# Reading a minibinder interface, mutation by mutation

The target is a bifunctional deaminase-reductase C-terminal domain-containing protein from Actinomycetes bacteria, or possibly one domain of it.

Target sequence: MARIIVAQFITLDGVVEDPDGSGGTPFGGWCFRHGPEAIAGDKFHYGPILETGVFLFGRRTWEAFAAMWPARDETDPFAHALNRADKAVVTAGEVDLARWQNTRQVATDPIGWARDAAAERDVVVIGSGSVVDAFVRAGAVDEYRLRVFPTATGTGRRLFPDGADLDLVSVEQVGPTSLVIATPSVVRGR

Starting minibinder, 66 residues: GTPGEEAFRPLATYVFFLFFFGGPDPLTKKELYELKNDAMSKATDPKLKAKIQEYHDMALDWINKQ

Predicted starting complex, target first:
């Protein structure tokens, strides 16, 4: 059964905002505090999903990735895999899809689009924060892959501002972080 | 934001991807230097200049350890 998957860096206190500091927040840049081992490589265990799935991006995240990843095609195996993977960028505006190969535009209803795609193939929602927030609030996420950083910012937008119950699939320490794979709990009547 | 804040964002994103991809790359040092200098030339706030320098130094330290 194909899934809608959210892959997200997250603080111990649930904050997903501004991990690299590019958003300009005073607490931003928290993903760097534990060195590059915390960030390097395929830290969400995509594995075969890089070949069979589709990766959904918000516009800003897609543009940032498009500026960096094609240049690494011949030198980094993960970059090679992601450059070739099927991708979608969520935007109603004009976008130069030639900047990053195998990308299509999703101009409207990204959740409906993802649900239709998930009939046949895994959909990984990478970012941006507003796209991820929309999927979480709509109850559209089948699986969370969370890189939990051992820091708490005490403020910032949280992944689950209204709360959530999850079932753990796996927990693994990966360098200075943990990879938590979890699914929404199916609890009726409570 | 300010011209300096806007020029900082590509530097921050670049450092993230440098850490993500790992490993030294001769073009990586050149790209880092260009992004740092661009942001530095546009920044006027001393706190932002310090942050630009911090990101540059953090990334360069990683590159040099590879």
């Amino acid at each position: 059964m194909a899934r809608i998957i959210v892959a997200q860096f997250i603080t111990l206190d649930g904050v997903v905002e501004d991990p690299d500091g590019s958003g300009g927040t005073p607490f931003g840049g928290w993903c760097f505090r534990h060195g590059p081992e915390a960030i390097a490589g395929d830290k969400f265990h995509y594995g075969p999903i890089l070949e069979t799935g589709v990766f959904l991006f918000g516009r800003r995240t897609w543009e940032a990735f498009a500026a960096m990843w094609p240049a690494r095609d011949e030198t980094d195996p993960f970059a090679h895999a992601l450059n070739r993977a099927d991708k979608a960028v969520v935007t109603a505006g004009e976008v130069d899809l030639a900047r990053w190969q195998n990308t299509r535009q999703v101009a409207t209803d990204p959740i409906g689009w993802a649900r239709d795609a998930a009939a046949e193939r895994d959909v990984v929602v990478i970012g941006s924060g507003s796209v991820v927030d929309a999927f979480v609030r709509a109850g559209a996420v089948d699986e969370y892959r969370l890189r939990v950083f051992p820091t708490a910012t005490g403020t910032g937008r949280r992944l689950f501002p209204d709360g959530a119950d999850l079932d753990l699939v796996s927990v693994e320490q990966v360098g200075p972080t943990s990879l938590v794979i979890a699914t929404p709990s199916v609890v009726r009547g409570r | 934001g300010t011209p300096g804040e806007e020029a900082f964002r590509p530097l921050a994103t670049y450092v993230f991807f440098l850490f993500f991809f790992g490993g030294p790359d001769p073009l990586t040092k050149k790209e880092l230097y260009e992004l740092k200098n661009d942001a530095m030339s546009k920044a006027t706030d001393p706190k932002l200049k310090a942050k630009i320098q911090e990101y540059h130094d953090m990334a360069l330290d990683w590159i040099n350890k590879q």

The site combines hydrophobic target residues, including F32, I39, F65, M68 and W69, with polar ones such as D20, S22, R60 and R72. The binder meets it mainly through helix 1, supported by helix 3.

Structures and outcomes here are all computed, so every change in binding is a prediction rather than a measurement. Each variant is made from and compared with the template, the best design so far.

## 1. What does F16L do?

It is predicted to bind much more weakly. In helix 1, F16 nestles among the target's F9, D20, C31, F32 and I39; with leucine, the binder has no reliable placement. The smaller side chain may fill this space too loosely in this template.

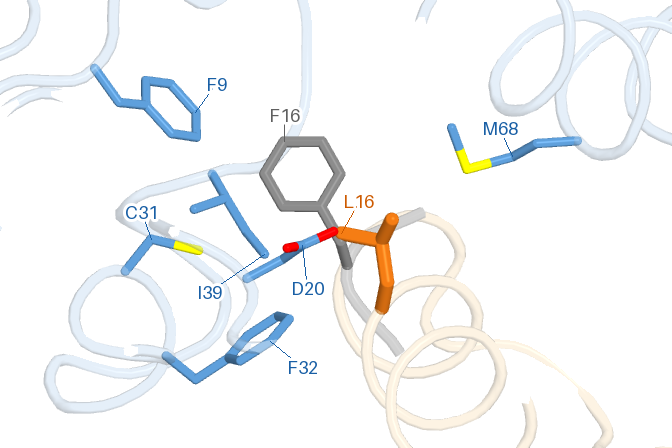
F16L, with the old side chain gray, the new one orange, and target residues including F9, F32 and I39 blue. The close-ups each come from a single predicted structure, whose polar contacts are dashed; the text goes by what most predictions agree on, which may be fewer bonds.

## 2. How does V15A+F16Q+F19A+F21W fare?

The modelled interface deteriorates sharply, leaving the binding mode uncertain. The binder's V15, F16 and F19 all touch target F32, so stripping that hydrophobic cover is a plausible cause, though the bulkier W21 may contribute.

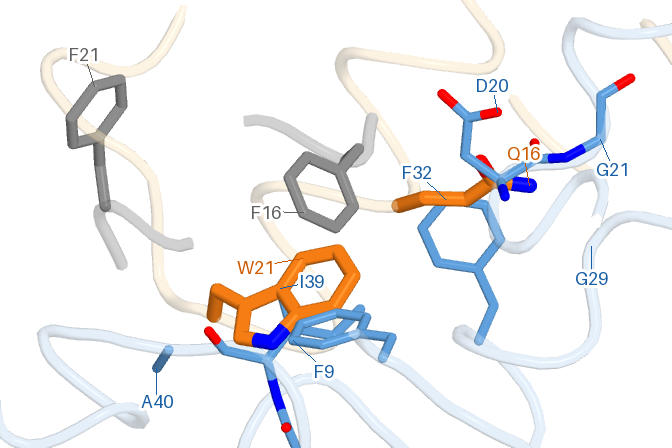
F21W and F16Q, laid onto the template's pose near target F9, D20, F32 and I39.

## 3. What follows from F17A+F20R+T28S+M58G?

This variant underperforms in silico and cannot be placed with confidence. The binder's F17 and F20 both meet target W69, while M58 in helix 3 meets target F32. Lost nonpolar surface probably matters, but no single mutation can be blamed.

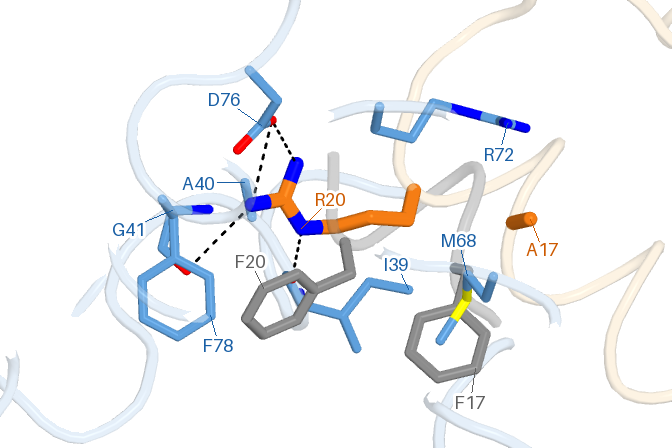
F20R and F17A beside target I39, M68, D76 and F78.

## 4. What about A12L+F17Y+F21Y+D25N?

It is far inferior by the score, with no dependable complex to inspect. The template holds A12 against target S22, and F17 and F21 against target W69. Leucine might crowd the first spot, and tyrosine hydroxyls might be buried without partners at the second.

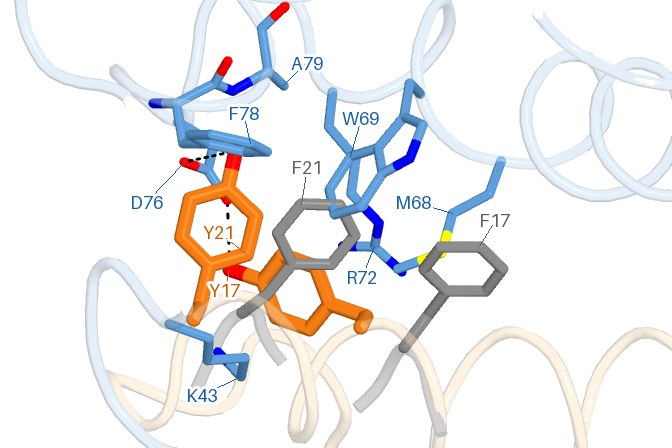
F21Y and F17Y with target M68, W69, R72 and D76.

## 5. What happens when R9D reverses a charge?

Predicted binding is much weaker. The binder's R9 rests on target S22 near the positive R60, so an acid might seem a natural fit. Yet no convincing pose emerges, perhaps because the long basic side chain offers more than the repulsion costs.

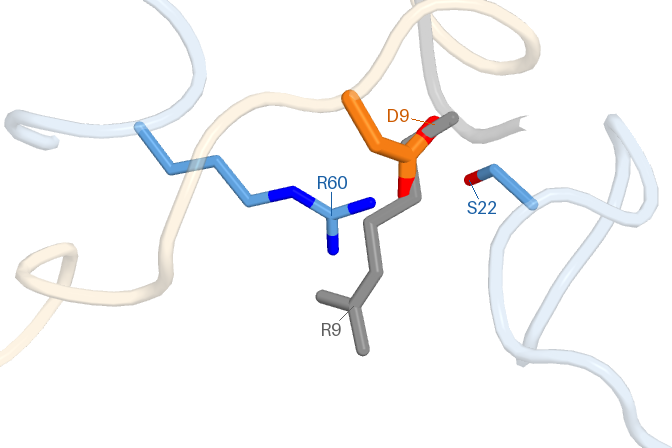
R9D near target S22 and R60.

## 6. Where does A12V+F17I+F21L+M58T land?

It is about level by the score, and the template stays. V12 adds target D20 to its S22 contact, I17 trades target F65 for R72, and L21 keeps the old ring's partners. T58 lets go of target F32. Elsewhere, binder T13 gains target A64 and binder F16 loses target D20. Gains and losses may cancel, and rings appear dispensable at 17 and 21 here.

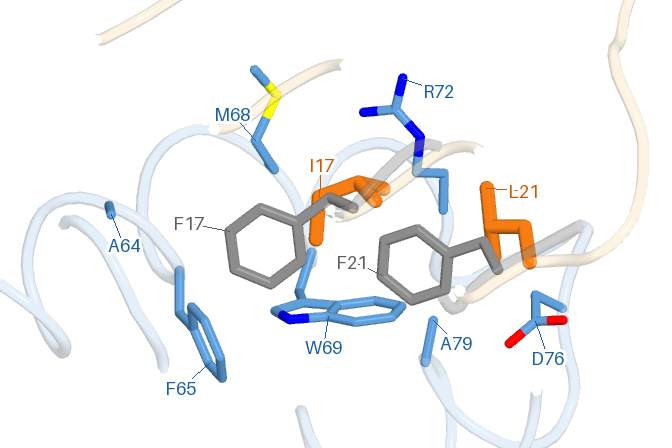
F21L and F17I among target F65, M68, W69 and R72.

## 7. What is the effect of F17Q?

The result is a poorer predicted binder, of uncertain orientation. F17 lies against the target's F65, M68 and W69, a greasy patch where a polar amide probably struggles to repay the cost of shedding water.

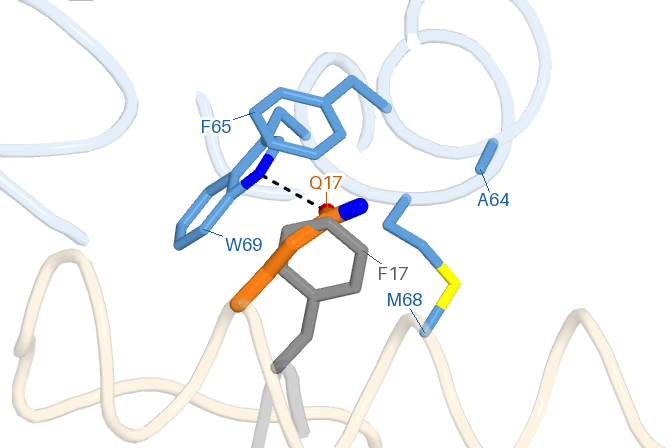
F17Q facing target A64, F65, M68 and W69.

## 8. How does R9K compare?

Predicted binding is essentially unchanged, so R9 stays. Lysine likewise leans on target S22 near R60, suggesting that either long, positive side chain serves.

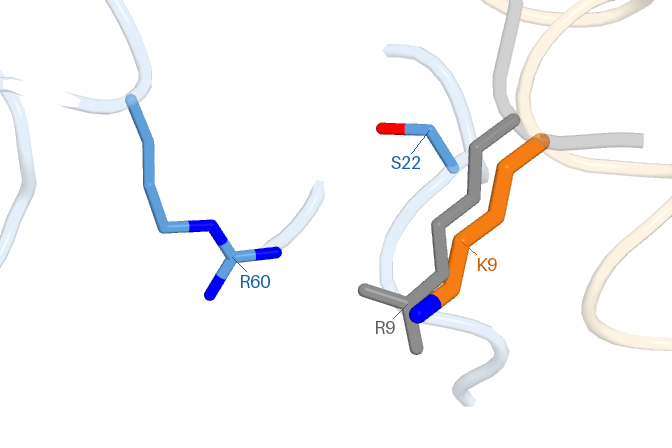
R9K alongside target S22 and R60.

## 9. What comes of R9E+F19N+F20L+F21I?

It underperforms badly in silico, without a trustworthy pose. An acid again occupies position 9, while the binder gives up rings that cover the target's F32, I39 and W69. Either change could be responsible.

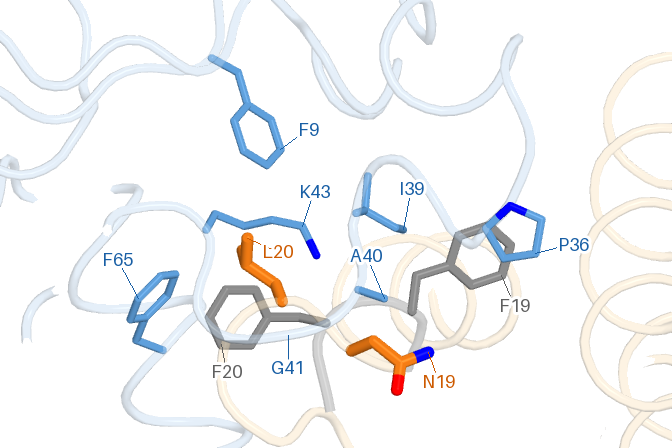
F20L and F19N near target P36, I39 and G41.

## 10. What difference does F20Y make?

The variant is inferior by the score, and its placement is unclear. F20 sits against the target's I39, G41, W69 and F78, with a backbone hydrogen bond to G41. An added hydroxyl may lack room or a partner there.

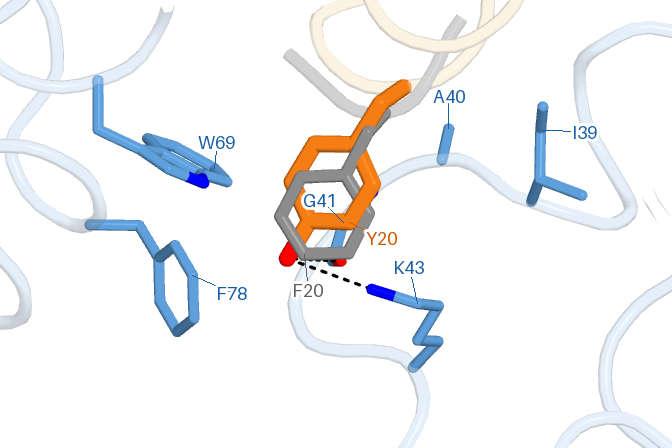
F20Y among target I39, G41, W69 and F78.

## 11. How does A12K turn out?

It makes a far poorer predicted binder, with no settled pose. A12 tucks against target S22, where a long, charged lysine probably cannot fit as alanine or valine does.

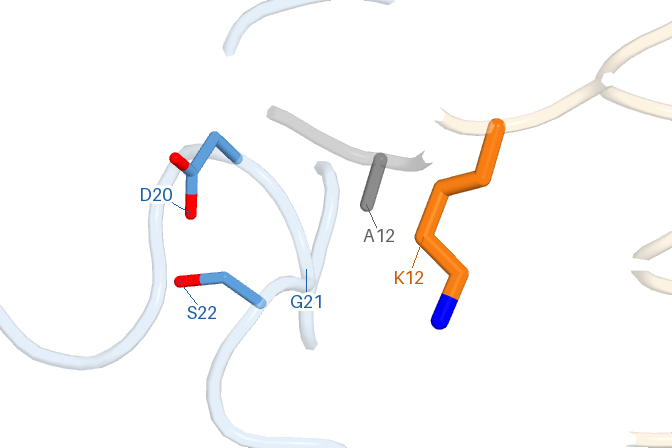
A12K beside target D20, G21 and S22.

## 12. What changes with F19L?

The modelled interface deteriorates, and its geometry becomes doubtful. F19 spans the target's F32, G35, P36 and I39. Leucine is also hydrophobic, but may be too small to bridge that surface.

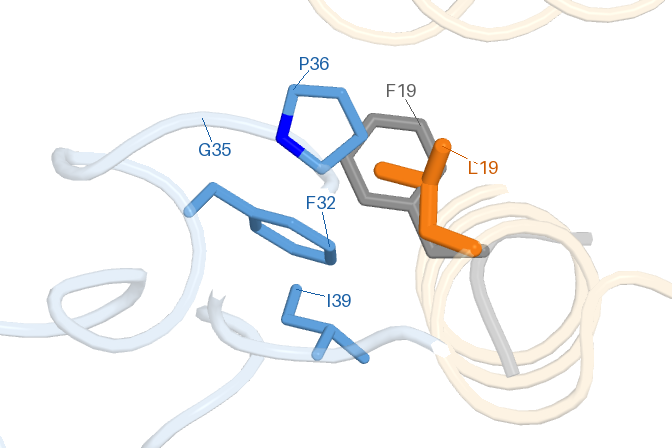
F19L with target F32, G35, P36 and I39.

## 13. And F21R?

It is predicted to bind more weakly. F21 touches the target's W69, R72 and D76. Arginine could in principle pair with D76, but repulsion from R72 may prevail; without a reliable structure, that remains a guess.

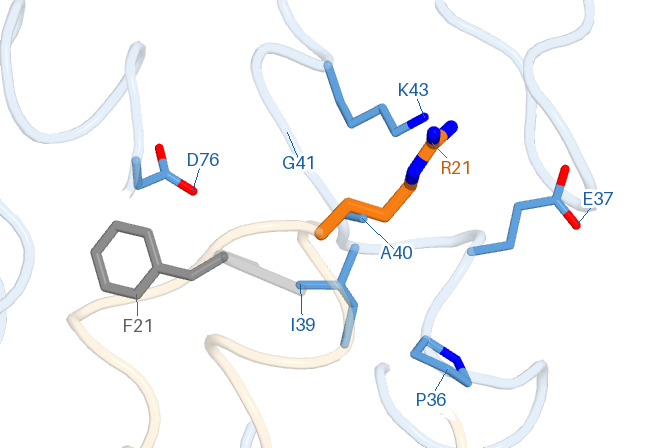
F21R, laid onto the template's pose, with target I39, K43 and D76.

## 14. How does A12G+F20R+T28K+E31R rank?

It is inferior by the score and has no clear binding mode. Glycine may loosen helix 1, and arginine replaces a ring lodged against target W69 and F78. The helix 2 residues T28 and E31 have no consistent target contacts to explain their part.

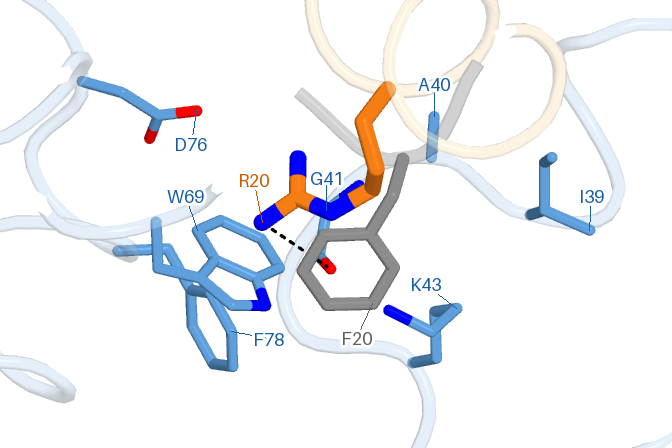
F20R near target I39, K43, W69 and F78.

## 15. What does T13Q+Y14W+Y55Q+W62L bring?

The modelled interface deteriorates greatly, and no pose is dependable. In the template, Y55 hydrogen-bonds to the backbone of target D20 and touches target F32, while Y14 and W62 cover target M68 and P36 respectively. Disturbing these supports together may be too costly.

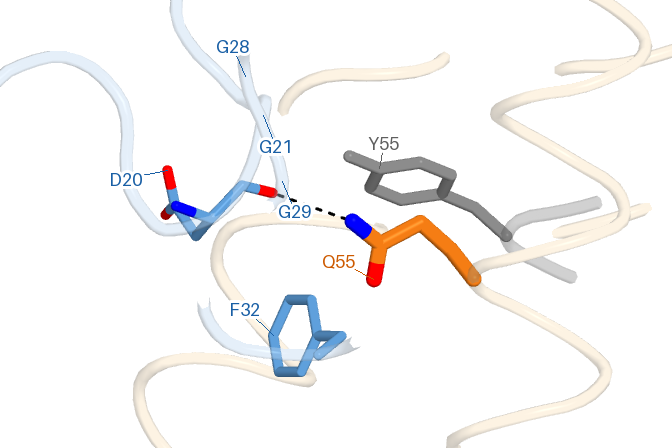
Y55Q beside target D20, G29 and F32.

## 16. What happens with T28Y?

It is predicted to bind much more tightly and becomes the template. In helix 2, T28 has no lasting contact with the target, whereas Y28 lies against target R72 and hydrogen-bonds to it. Tyrosine's reach, flat ring and hydroxyl plausibly suit an arginine well. The binder's F21 also picks up target M68.

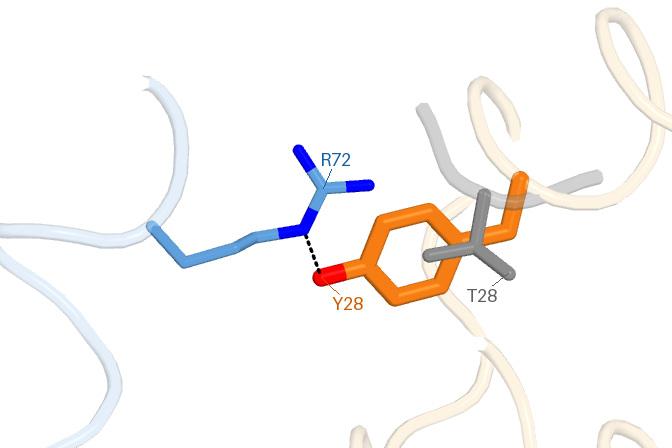
T28Y next to target R72.

## 17. How does F16L+F17Q+F20A+W62Y fare?

It outperforms the template in silico, and all four mutations are carried forward with Y28. L16 keeps the old ring's partners except target C31. Q17 still touches target F65 and M68, and now hydrogen-bonds to W69 and the backbone of A64. A20 only grazes the region around target I39, and Y62 stays on target P36. Elsewhere, binder T13 meets target A64, and binder D25 forms a salt bridge with target R72.

F16L and F17Q each underperformed alone in the starting design, so context matters. Perhaps Y28 steadies the complex, or the small A20 lets helix 1 settle differently, but no variant separates these explanations.

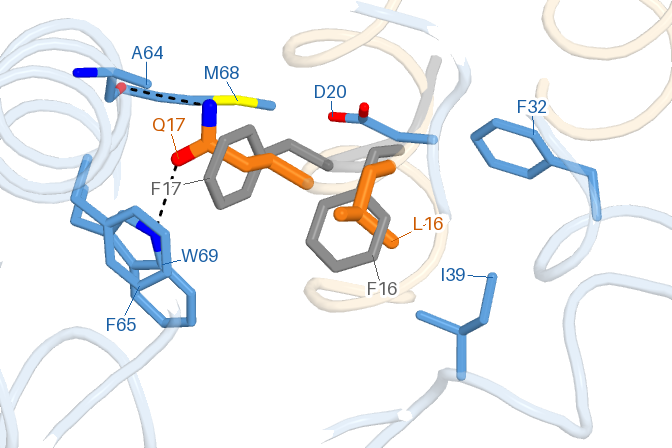
F16L and F17Q with target F32, I39, A64 and W69.

## 18. What does Q17L do?

It yields a better predicted binder and becomes the template. Leucine gives up glutamine's hydrogen bonds and rests on the target's A64, F65 and M68. As variants 6 and 7 suggest, this patch seems to prefer a nonpolar partner, even when an amide can make hydrogen bonds.

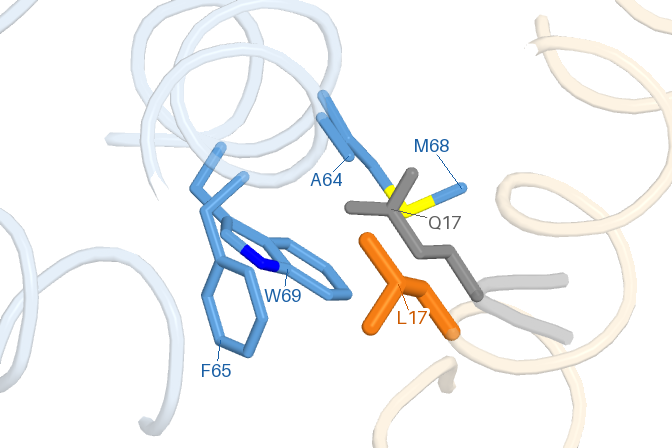
Q17L against target A64, F65, M68 and W69.

## The final design and what the target wants

The best design overall is variant 18, which carries F16L+F17L+F20A+T28Y+W62Y and is far superior to the start by the score.

Final sequence: GTPGEEAFRPLATYVLLLFAFGGPDPLYKKELYELKNDAMSKATDPKLKAKIQEYHDMALDYINKQ

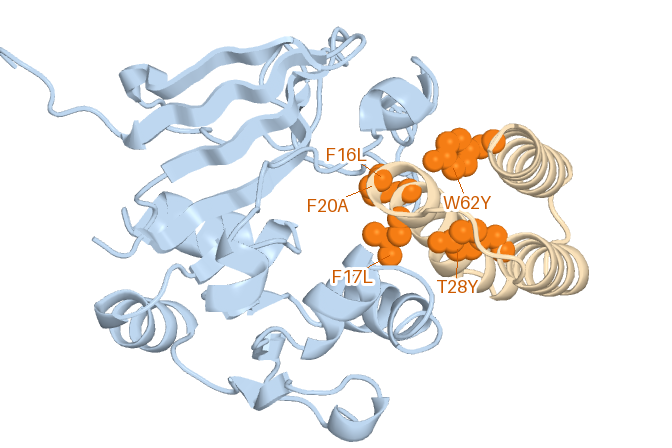
The final complex, with the target pale blue, the binder pale orange and side chains that differ from the start as orange spheres.

The predictions favor a hydrophobic face on binder helix 1. In the confidently modelled final complex, L16 and F19 cover target F32 and I39, L17 meets target F65 and M68, and F21 meets target F65, W69 and F78. Leucine at 16 and alanine at 20 are supported only in combination with the other mutations.

Around that face, they favor tyrosine at 28 against target R72, which also forms salt bridges with the binder's D25 and E31. The final model retains this tyrosine's packing, though not its hydrogen bond. From helix 3, Y55, M58 and Y62 cover the target's D20, F32 and P36.

The predictions also prefer a long basic residue at binder position 9 and a small one at 12. At least in the starting context, they argue against an acid at 9, lysine at 12, a lone change to leucine at 16 or 19, glutamine at 17, tyrosine at 20 and arginine at 21.